Target, pyridoxamine 5'-phosphate oxidase from Novispirillum itersonii: MSDLPAIRPPILPLSDAVLSFIASCGSIRLASRTAAFRPIAARGLSVVVADRSSGLLRVCVSTPGCRPLLEAVQDSGTLAVALSQPLTHRSLQIKGRDAVLTGIQPEDRDQIDRLRRIMALDLRELGYDTSLTDSFWKAAEDPLTGITFTAAALFDQTPGPAAGSAIDGRTGPSLP

Starting design, a 75-residue minibinder: DVLRNFIFFEGLRILITAAEVAIVKPDSATKDKLKKLVKEIQAVMKKNRNGTPSEESAKELEKLAEEIRKTMEEI

A model of the two together, with the target as the first chain:
């Protein structure tokens, strides 16, 4: 219950630069809360734009692997997403609202495949065995659920002076 | 090592994110404590440009992270 007009949600415009950054992040971590405000965290497999004009994004998760998170989203409509690039440490937090469970689309699986390839290349460049990507992405073989949500606020999480600062959606997170 | 540092900061980022989701609840002593801890951990992270923490910063971040975890359990 709110003393303010309850139905004027801001649409956070997301530039091509921010959307490109989101699509390049191989680390996708999710948080929601139960009705009792207990936080739940899980791994995400992909993030795609569901509807750019309305500011909708969709994350894709393992259904059996993320059941507590999915139940929390159903309880609260709450989702926050922490995105980062392993090689650069560039990081972005998205606070969402109106999160709902949805099905997935072919582009969700396409993005999972793309991120697996990006992560494998990143690990190889760092000198790690690329078989590590199999462990990171094994959950992609499970049944999958989508979570569609409105991007309401962005915060820089790149380590450095701007960590924690709000971003207006026109530029991506700071360089490390 | 680069991957170890990344995993360390990834863990901090999701911990902060989870804490912030929990503190949306109306005022309580636990919420206020969690807010202060999030500000403290962010302040230390601001000093760690380039993703490589000093030994001192890493110890402080680990201590703050543990306090955040314990405080969230009180919810």
């Amino acid at each position: 219950m709110s003393d303010l007009p309850a139905i004027r949600p801001p649409i956070l415009p997301l530039s091509d630069a921010v959307l490109s950054f989101i699509a390049s992040c191989g680390s996708i971590r999710l948080a929601s809360r139960t009705a009792a405000f207990r936080p739940i965290a899980a791994r995400g497999l992909s993030v795609v734009v569901a509807d750019r004009s309305s500011g909708l994004l969709r994350v894709c998760v393992s259904t059996p692997g993320c059941r507590p998170l999915l139940e929390a989203v159903q309880d609260s409509g709450t989702l926050a997403v922490a995105l980062s690039q392993p090689l650069t440490h560039r990081s972005l937090q998205i606070k969402g609202r109106d999160a709902v469970l949805t099905g997935i689309q072919p582009e969700d699986r396409d993005q999972i495949d793309r991120l697996r390839r990006i992560m494998a290349l990143d690990l190889r460049e760092l000198g790690y065995d690329t078989s590590l990507t199999d462990s990171f992405w094994k959950a992609a073989e499970d049944p999958l659920t989508g979570i569609t949500f409105t991007a309401a606020a962005l915060f820089d999480q790149t380590p450095g002076p701007a960590a924690g600062s709000a971003i207006d959606g026109r530029t991506g997170p700071s360089l490390p | 090592d680069v991957l170890r540092n990344f995993i360390f900061f990834e863990g901090l980022r999701i911990l902060i994110t989870a804490a912030e989701v929990a503190i949306v609840k109306p005022d309580s002593a636990t919420k206020d404590k969690l807010k202060k801890l999030v500000k403290e951990i962010q302040a230390v992270m601001k000093k760690n440009r380039n993703g490589t923490p000093s030994e001192e910063s890493a110890k402080e971040l680990e201590k703050l992270a543990e306090e955040i975890r314990k405080t969230m359990e009180e919810i």

The binder's first helix lies across target strands bearing R29, S91, Q93 and K95. Its N-terminal end meets the target's L123, L126 and Y128, and its far end reaches the target's F37 and P39. The second helix approaches the target loop around G160. All structures and binding outcomes here are computational estimates, and none has been measured.

## Mutant 1: D1E, R13G, A22Q, K46A

One would expect this mutant to bind far more weakly than the starting design. Position 1 loses its hydrogen bond to target Y128, G13 cannot reproduce arginine's bond to target S91, and the binder shifts. Q22 gains a bond to the target's F37 backbone, while A46 trades target P161 and A163 for P159 and G160. No single substitution can be blamed.

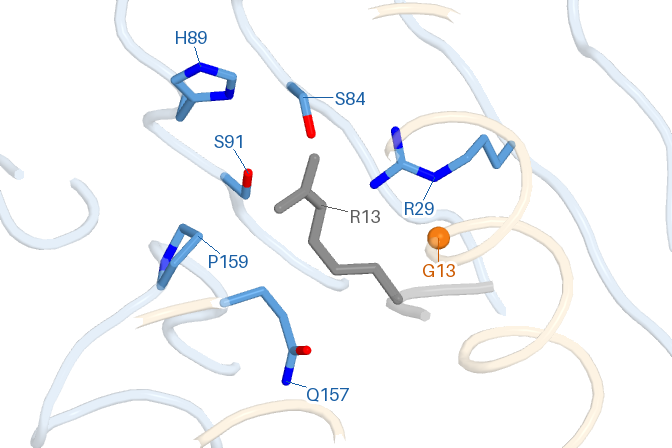
R13G near target S91 and Q157, with the old side chain gray, the new one orange and target residues blue. These views use one predicted model apiece and draw its polar contacts as dashes; only those that persist from model to model count as bonds in the text.

## Mutant 2: I75A

I75A versus the starting design gives the latter a large predicted advantage. The binder's terminal isoleucine rests against target F37, and with alanine the complex cannot be modelled reliably. This aromatic ring probably needs a sizeable hydrophobic partner.

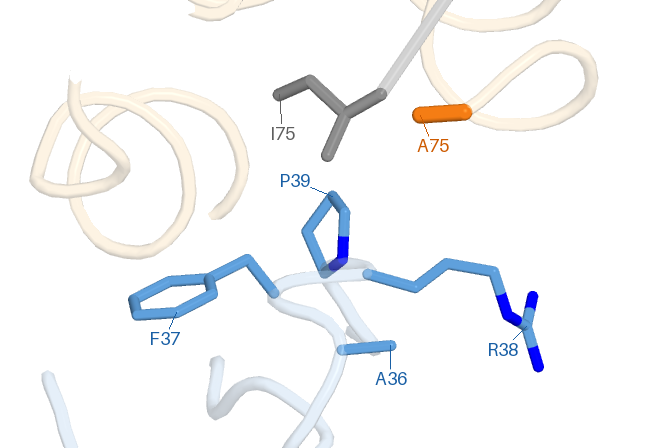
I75A beside target F37, R38 and P39.

## Mutant 3: E10D, A18R, E20P, K46R

Modelling places this mutant far below the starting design, with no dependable binding arrangement. The original E10 and E20 form salt bridges with target R29 and K95. Proline removes the second charge and may distort the helix, although the other substitutions could contribute.

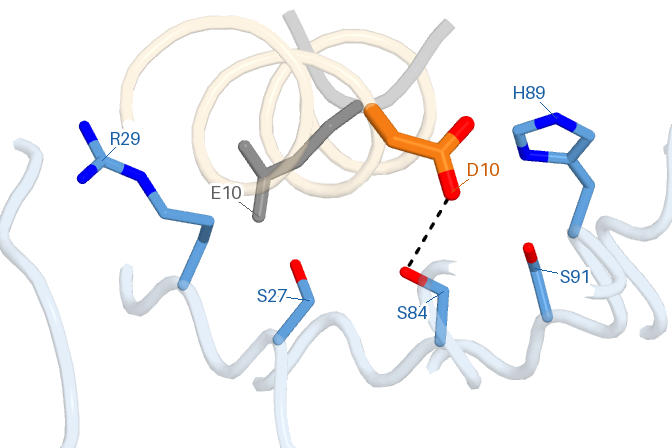
E10D near target S27 and R29.

## Mutant 4: E20N

E20N is expected to bind much more weakly than the starting design, and its placement is uncertain. Asparagine can still form hydrogen bonds, but it is shorter and neutral. Losing the salt bridge to target K95 is a likely cause.

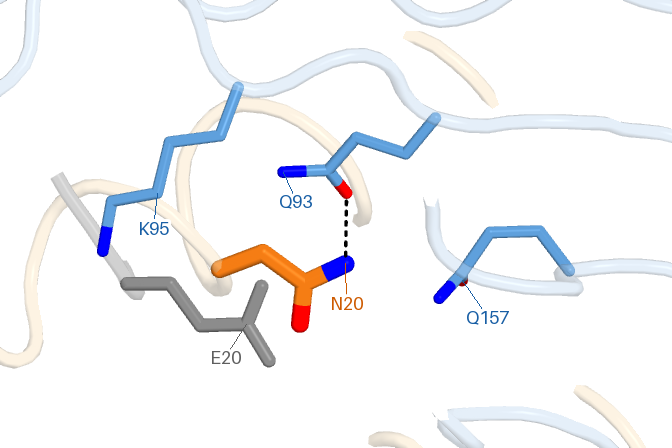
E20N beside target Q93 and K95.

## Mutant 5: R49Y

R49Y against the starting design is roughly a predicted tie. The binder's loop arginine only grazes the target, whereas tyrosine lies against target G160 and P161. Meanwhile, binder L3 loses a backbone hydrogen bond to target Y128.

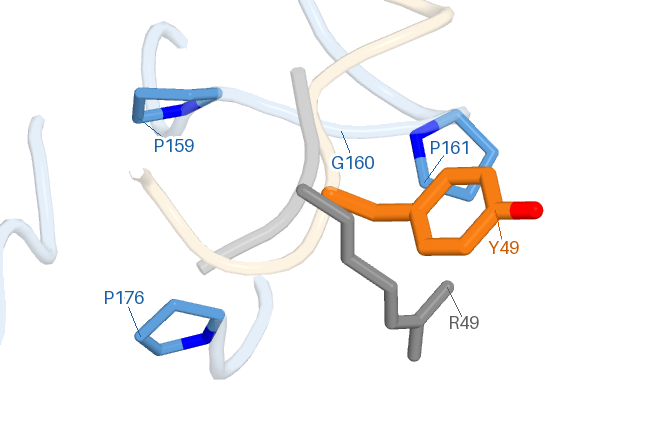
R49Y near target G160 and P161.

## Mutant 6: L3F

The prediction puts L3F about level with the starting design. Phenylalanine keeps leucine's contacts with target L123 and Y128 and adds L126, but loses the backbone bond to Y128. This hydrophobic patch seems to accept either side chain.

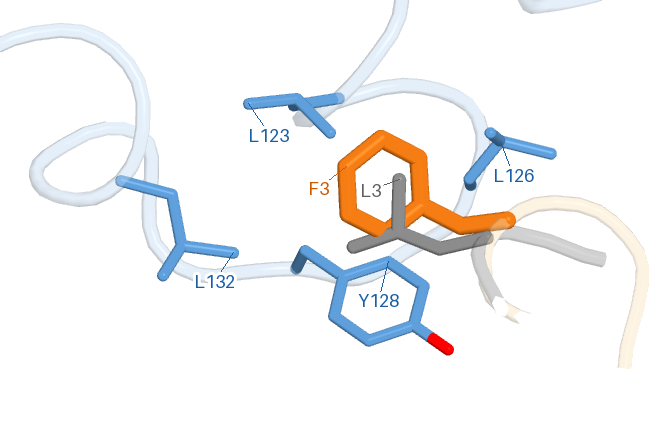
L3F among target L123, L126 and Y128.

## Mutant 7: K25M

One would expect K25M to bind more tightly than the starting design. Both side chains touch target F37, but uncharged methionine is plausibly the better companion for an aromatic ring. Binder Q42 also gains a hydrogen bond to target Q157. K25M is carried forward in the best design so far.

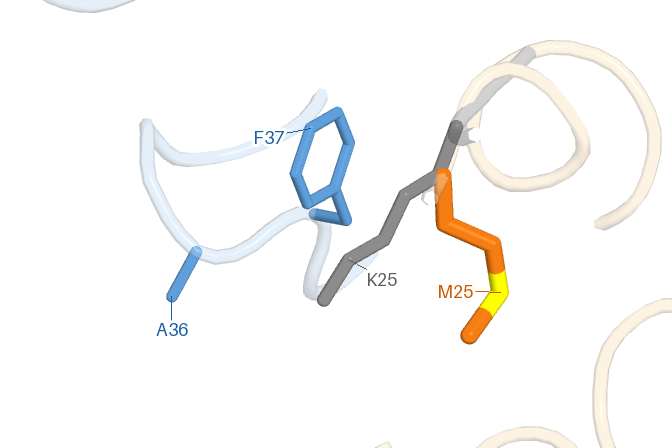
K25M beside target A36 and F37.

## Mutant 8: I14L, T17D, M25K, I41L

Between this mutant and the best design so far, predicted binding strongly favors the latter. The restored lysine no longer holds target F37. D17 adds a bond to the target's A82 backbone, but may pay for burying a charge. L14 keeps isoleucine's contacts, and binder position 41 stays off the interface.

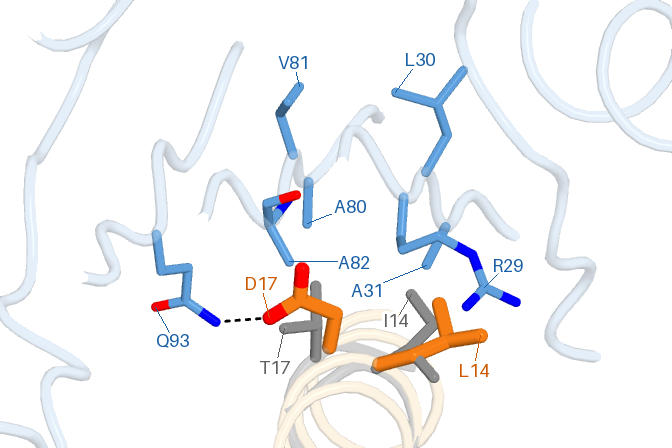
T17D and I14L near target R29, A80, A82 and Q93.

## Mutant 9: T17N, A18Q, E20D, V24Q

Modelling ranks this mutant above the best design so far. N17 keeps threonine's hydrogen bond to target Q93 and adds bonds to the backbone of target R29 and A80. Q18 reaches target P39 and A41, and D20 preserves the salt bridge to target K95. Q24 bonds to target R33 and T78, which valine's side chain cannot do.

Neutral amides appear to suit these polar groups, though no substitution is tested alone. All four are carried forward alongside K25M.

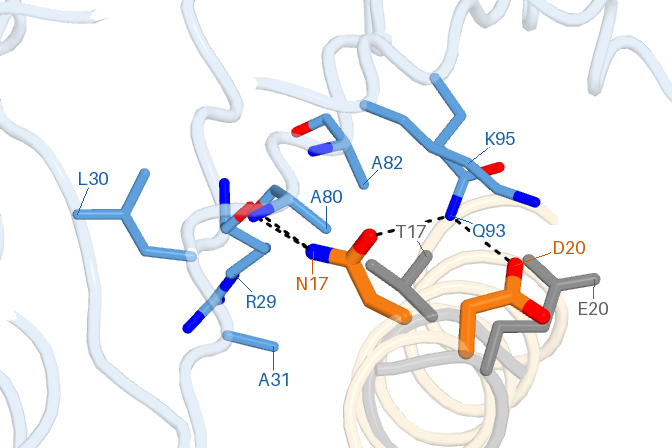
T17N and E20D near target R29, A80, Q93 and K95.

## Mutant 10: N5F, F6H, D20E, Q24N

This mutant is expected to bind more weakly than the best design so far. Phenylalanine at position 6 spans target S27, S84, Q85, P86 and H89, whereas histidine retains only P86. The shorter N24 loses the bonds to target R33 and T78, and E20 keeps its salt bridge but misses target Q93. F5, like asparagine, merely skims target H89.

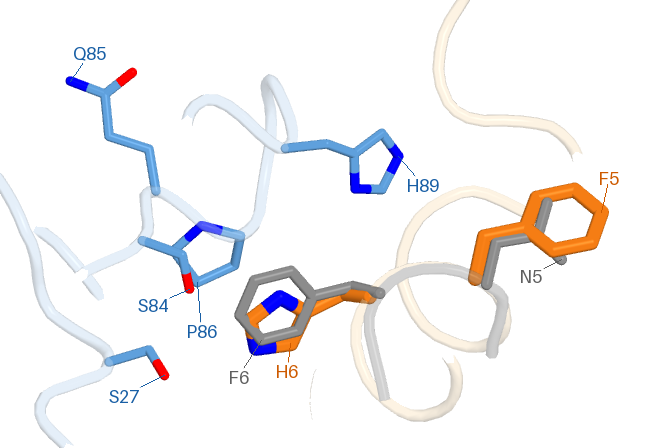
F6H and N5F near target S84, P86 and H89.

## Mutant 11: L3Y, R13N, N48D, I75A

Set against this mutant, the best design so far has the predicted advantage. Y3 reaches more of the target's hydrophobic patch, but N13 keeps only the bond to target S91, losing Q157, and D48 remains peripheral. A75 gives up target F37, a plausible cost given mutant 2.

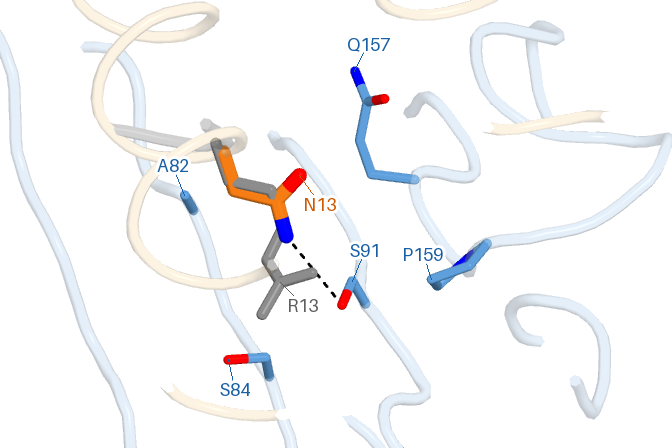
R13N near target S91 and Q157.

## Mutant 12: L12A

The prediction places L12A below the best design so far. Neither residue makes lasting contact with the target, so direct contacts do not explain this. Binder F6 leaves target S27 and S84, suggesting that leucine may help position the helix.

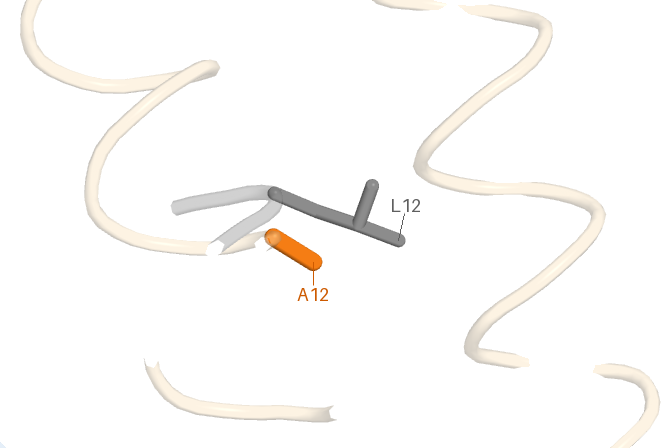
L12A, with no target residue close enough to draw.

## Mutant 13: E10D

One would expect E10D to bind about as tightly as the best design so far. Aspartate keeps the salt bridge to target R29 and the hydrogen bond to S27, and adds one to S84. Either acid seems to serve, so this substitution probably does not explain mutant 3 by itself.

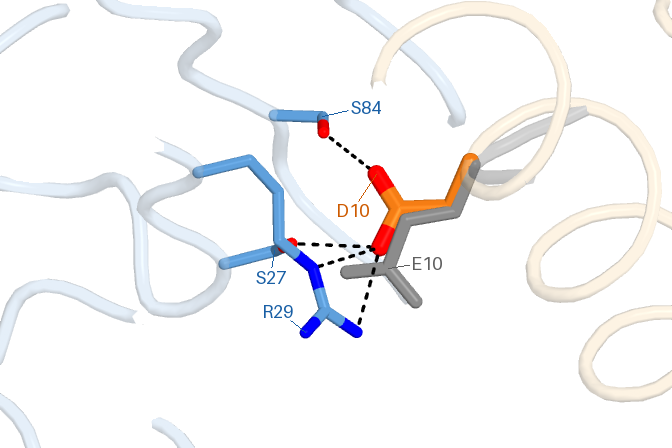
E10D beside target S27, R29 and S84.

## Mutant 14: E10R, Q18E, M25Y, N48R

This mutant versus the best design so far gives the latter a wide predicted lead. R10 replaces the salt bridge with a positive charge beside target R29, and repulsion is a likely contributor. E18 and Y25 keep their predecessors' contacts, while R48 gains a backbone bond to target G160.

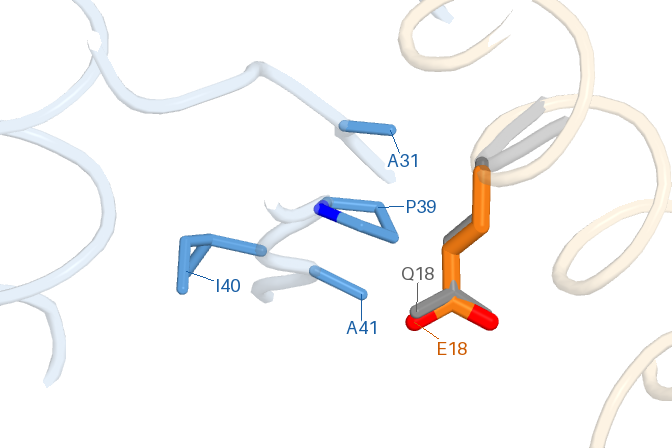
Q18E near target P39 and A41.

## Mutant 15: R49P

Modelling puts R49P roughly level with the best design so far. Proline, like arginine, only brushes the target loop around G160. Binder Q42 and K46 lose hydrogen bonds while M45 and K46 gain packing, changes that may offset each other.

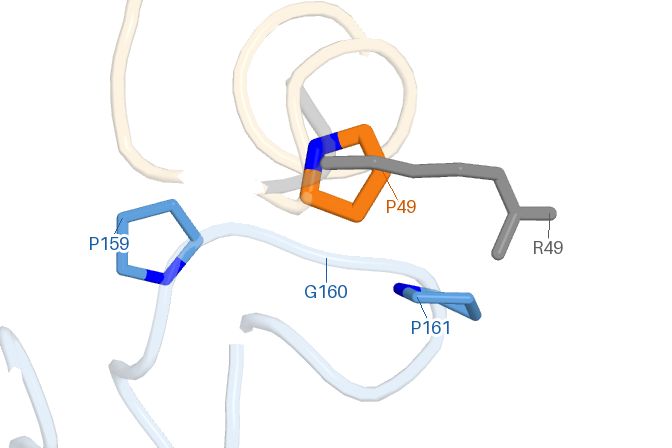
R49P near target P159, G160 and P161.

## Mutant 16: M72I

M72I is expected to bind about as well as the best design so far. Both side chains reach from the binder's third helix to target P39, which appears to accept either hydrophobic shape.

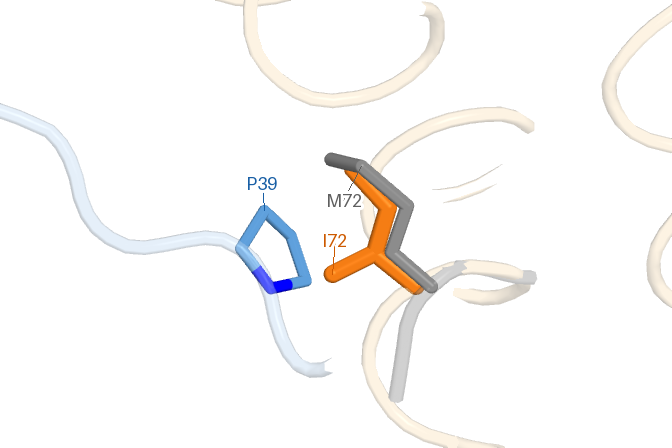
M72I beside target P39.

## Mutant 17: T30I

T30I against the best design so far is essentially a predicted draw. This position in the binder's second helix has no consistent target partner with either residue, which fits the lack of effect.

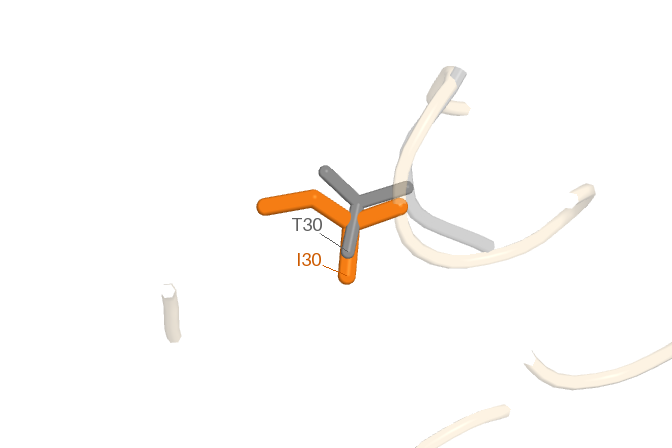
T30I, with no target residue within drawing range.

## Mutant 18: I14V, N17H, D20T, N48D

The prediction places this mutant far below the best design so far. H17 makes extensive contacts along target A80 to A82, V14 still touches target R29, and D48 gains a backbone bond to target G160. However, T20 loses both the salt bridge to target K95 and the bond to Q93. That echoes mutant 4, though crowding by histidine could also contribute.

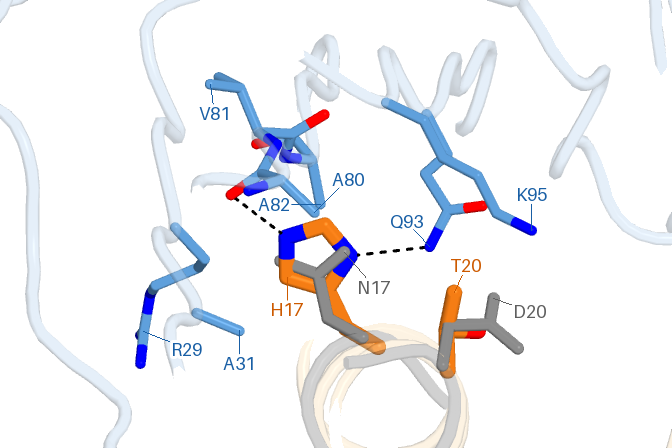
N17H and D20T near target A80, A82, Q93 and K95.

## What this target wants

The best design overall is mutant 9, which carries T17N, A18Q, E20D, V24Q and K25M and is predicted to bind far better than the starting design.

Final design: DVLRNFIFFEGLRILINQADVAIQMPDSATKDKLKKLVKEIQAVMKKNRNGTPSEESAKELEKLAEEIRKTMEEI

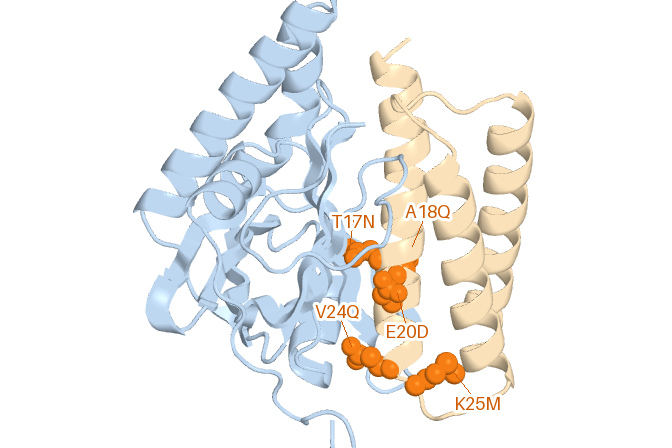
The final complex, with the target pale blue, the binder pale orange and side chains that differ from the start as orange spheres.

The predictions favor a first helix with acids at positions 10 and 20, facing target R29 and K95. They also favor N17, Q18 and Q24 as a group, offering neutral amides to the target's strands. Binder F6 and R13 look worth keeping for their contacts around target P86 and S91, although both are only changed in combinations.

Hydrophobic side chains suit the ends of the site: leucine or phenylalanine at position 3 against target Y128, M25 and I75 against target F37, and methionine or isoleucine at 72 against target P39. Binder positions 30 and 49 tolerate the changes tried.

The predictions argue against removing the charge at position 20, trimming L12 or I75 to alanine and, less certainly, placing a positive charge at position 10. Extra contacts do not reliably improve predicted binding, especially when a salt bridge is lost along the way.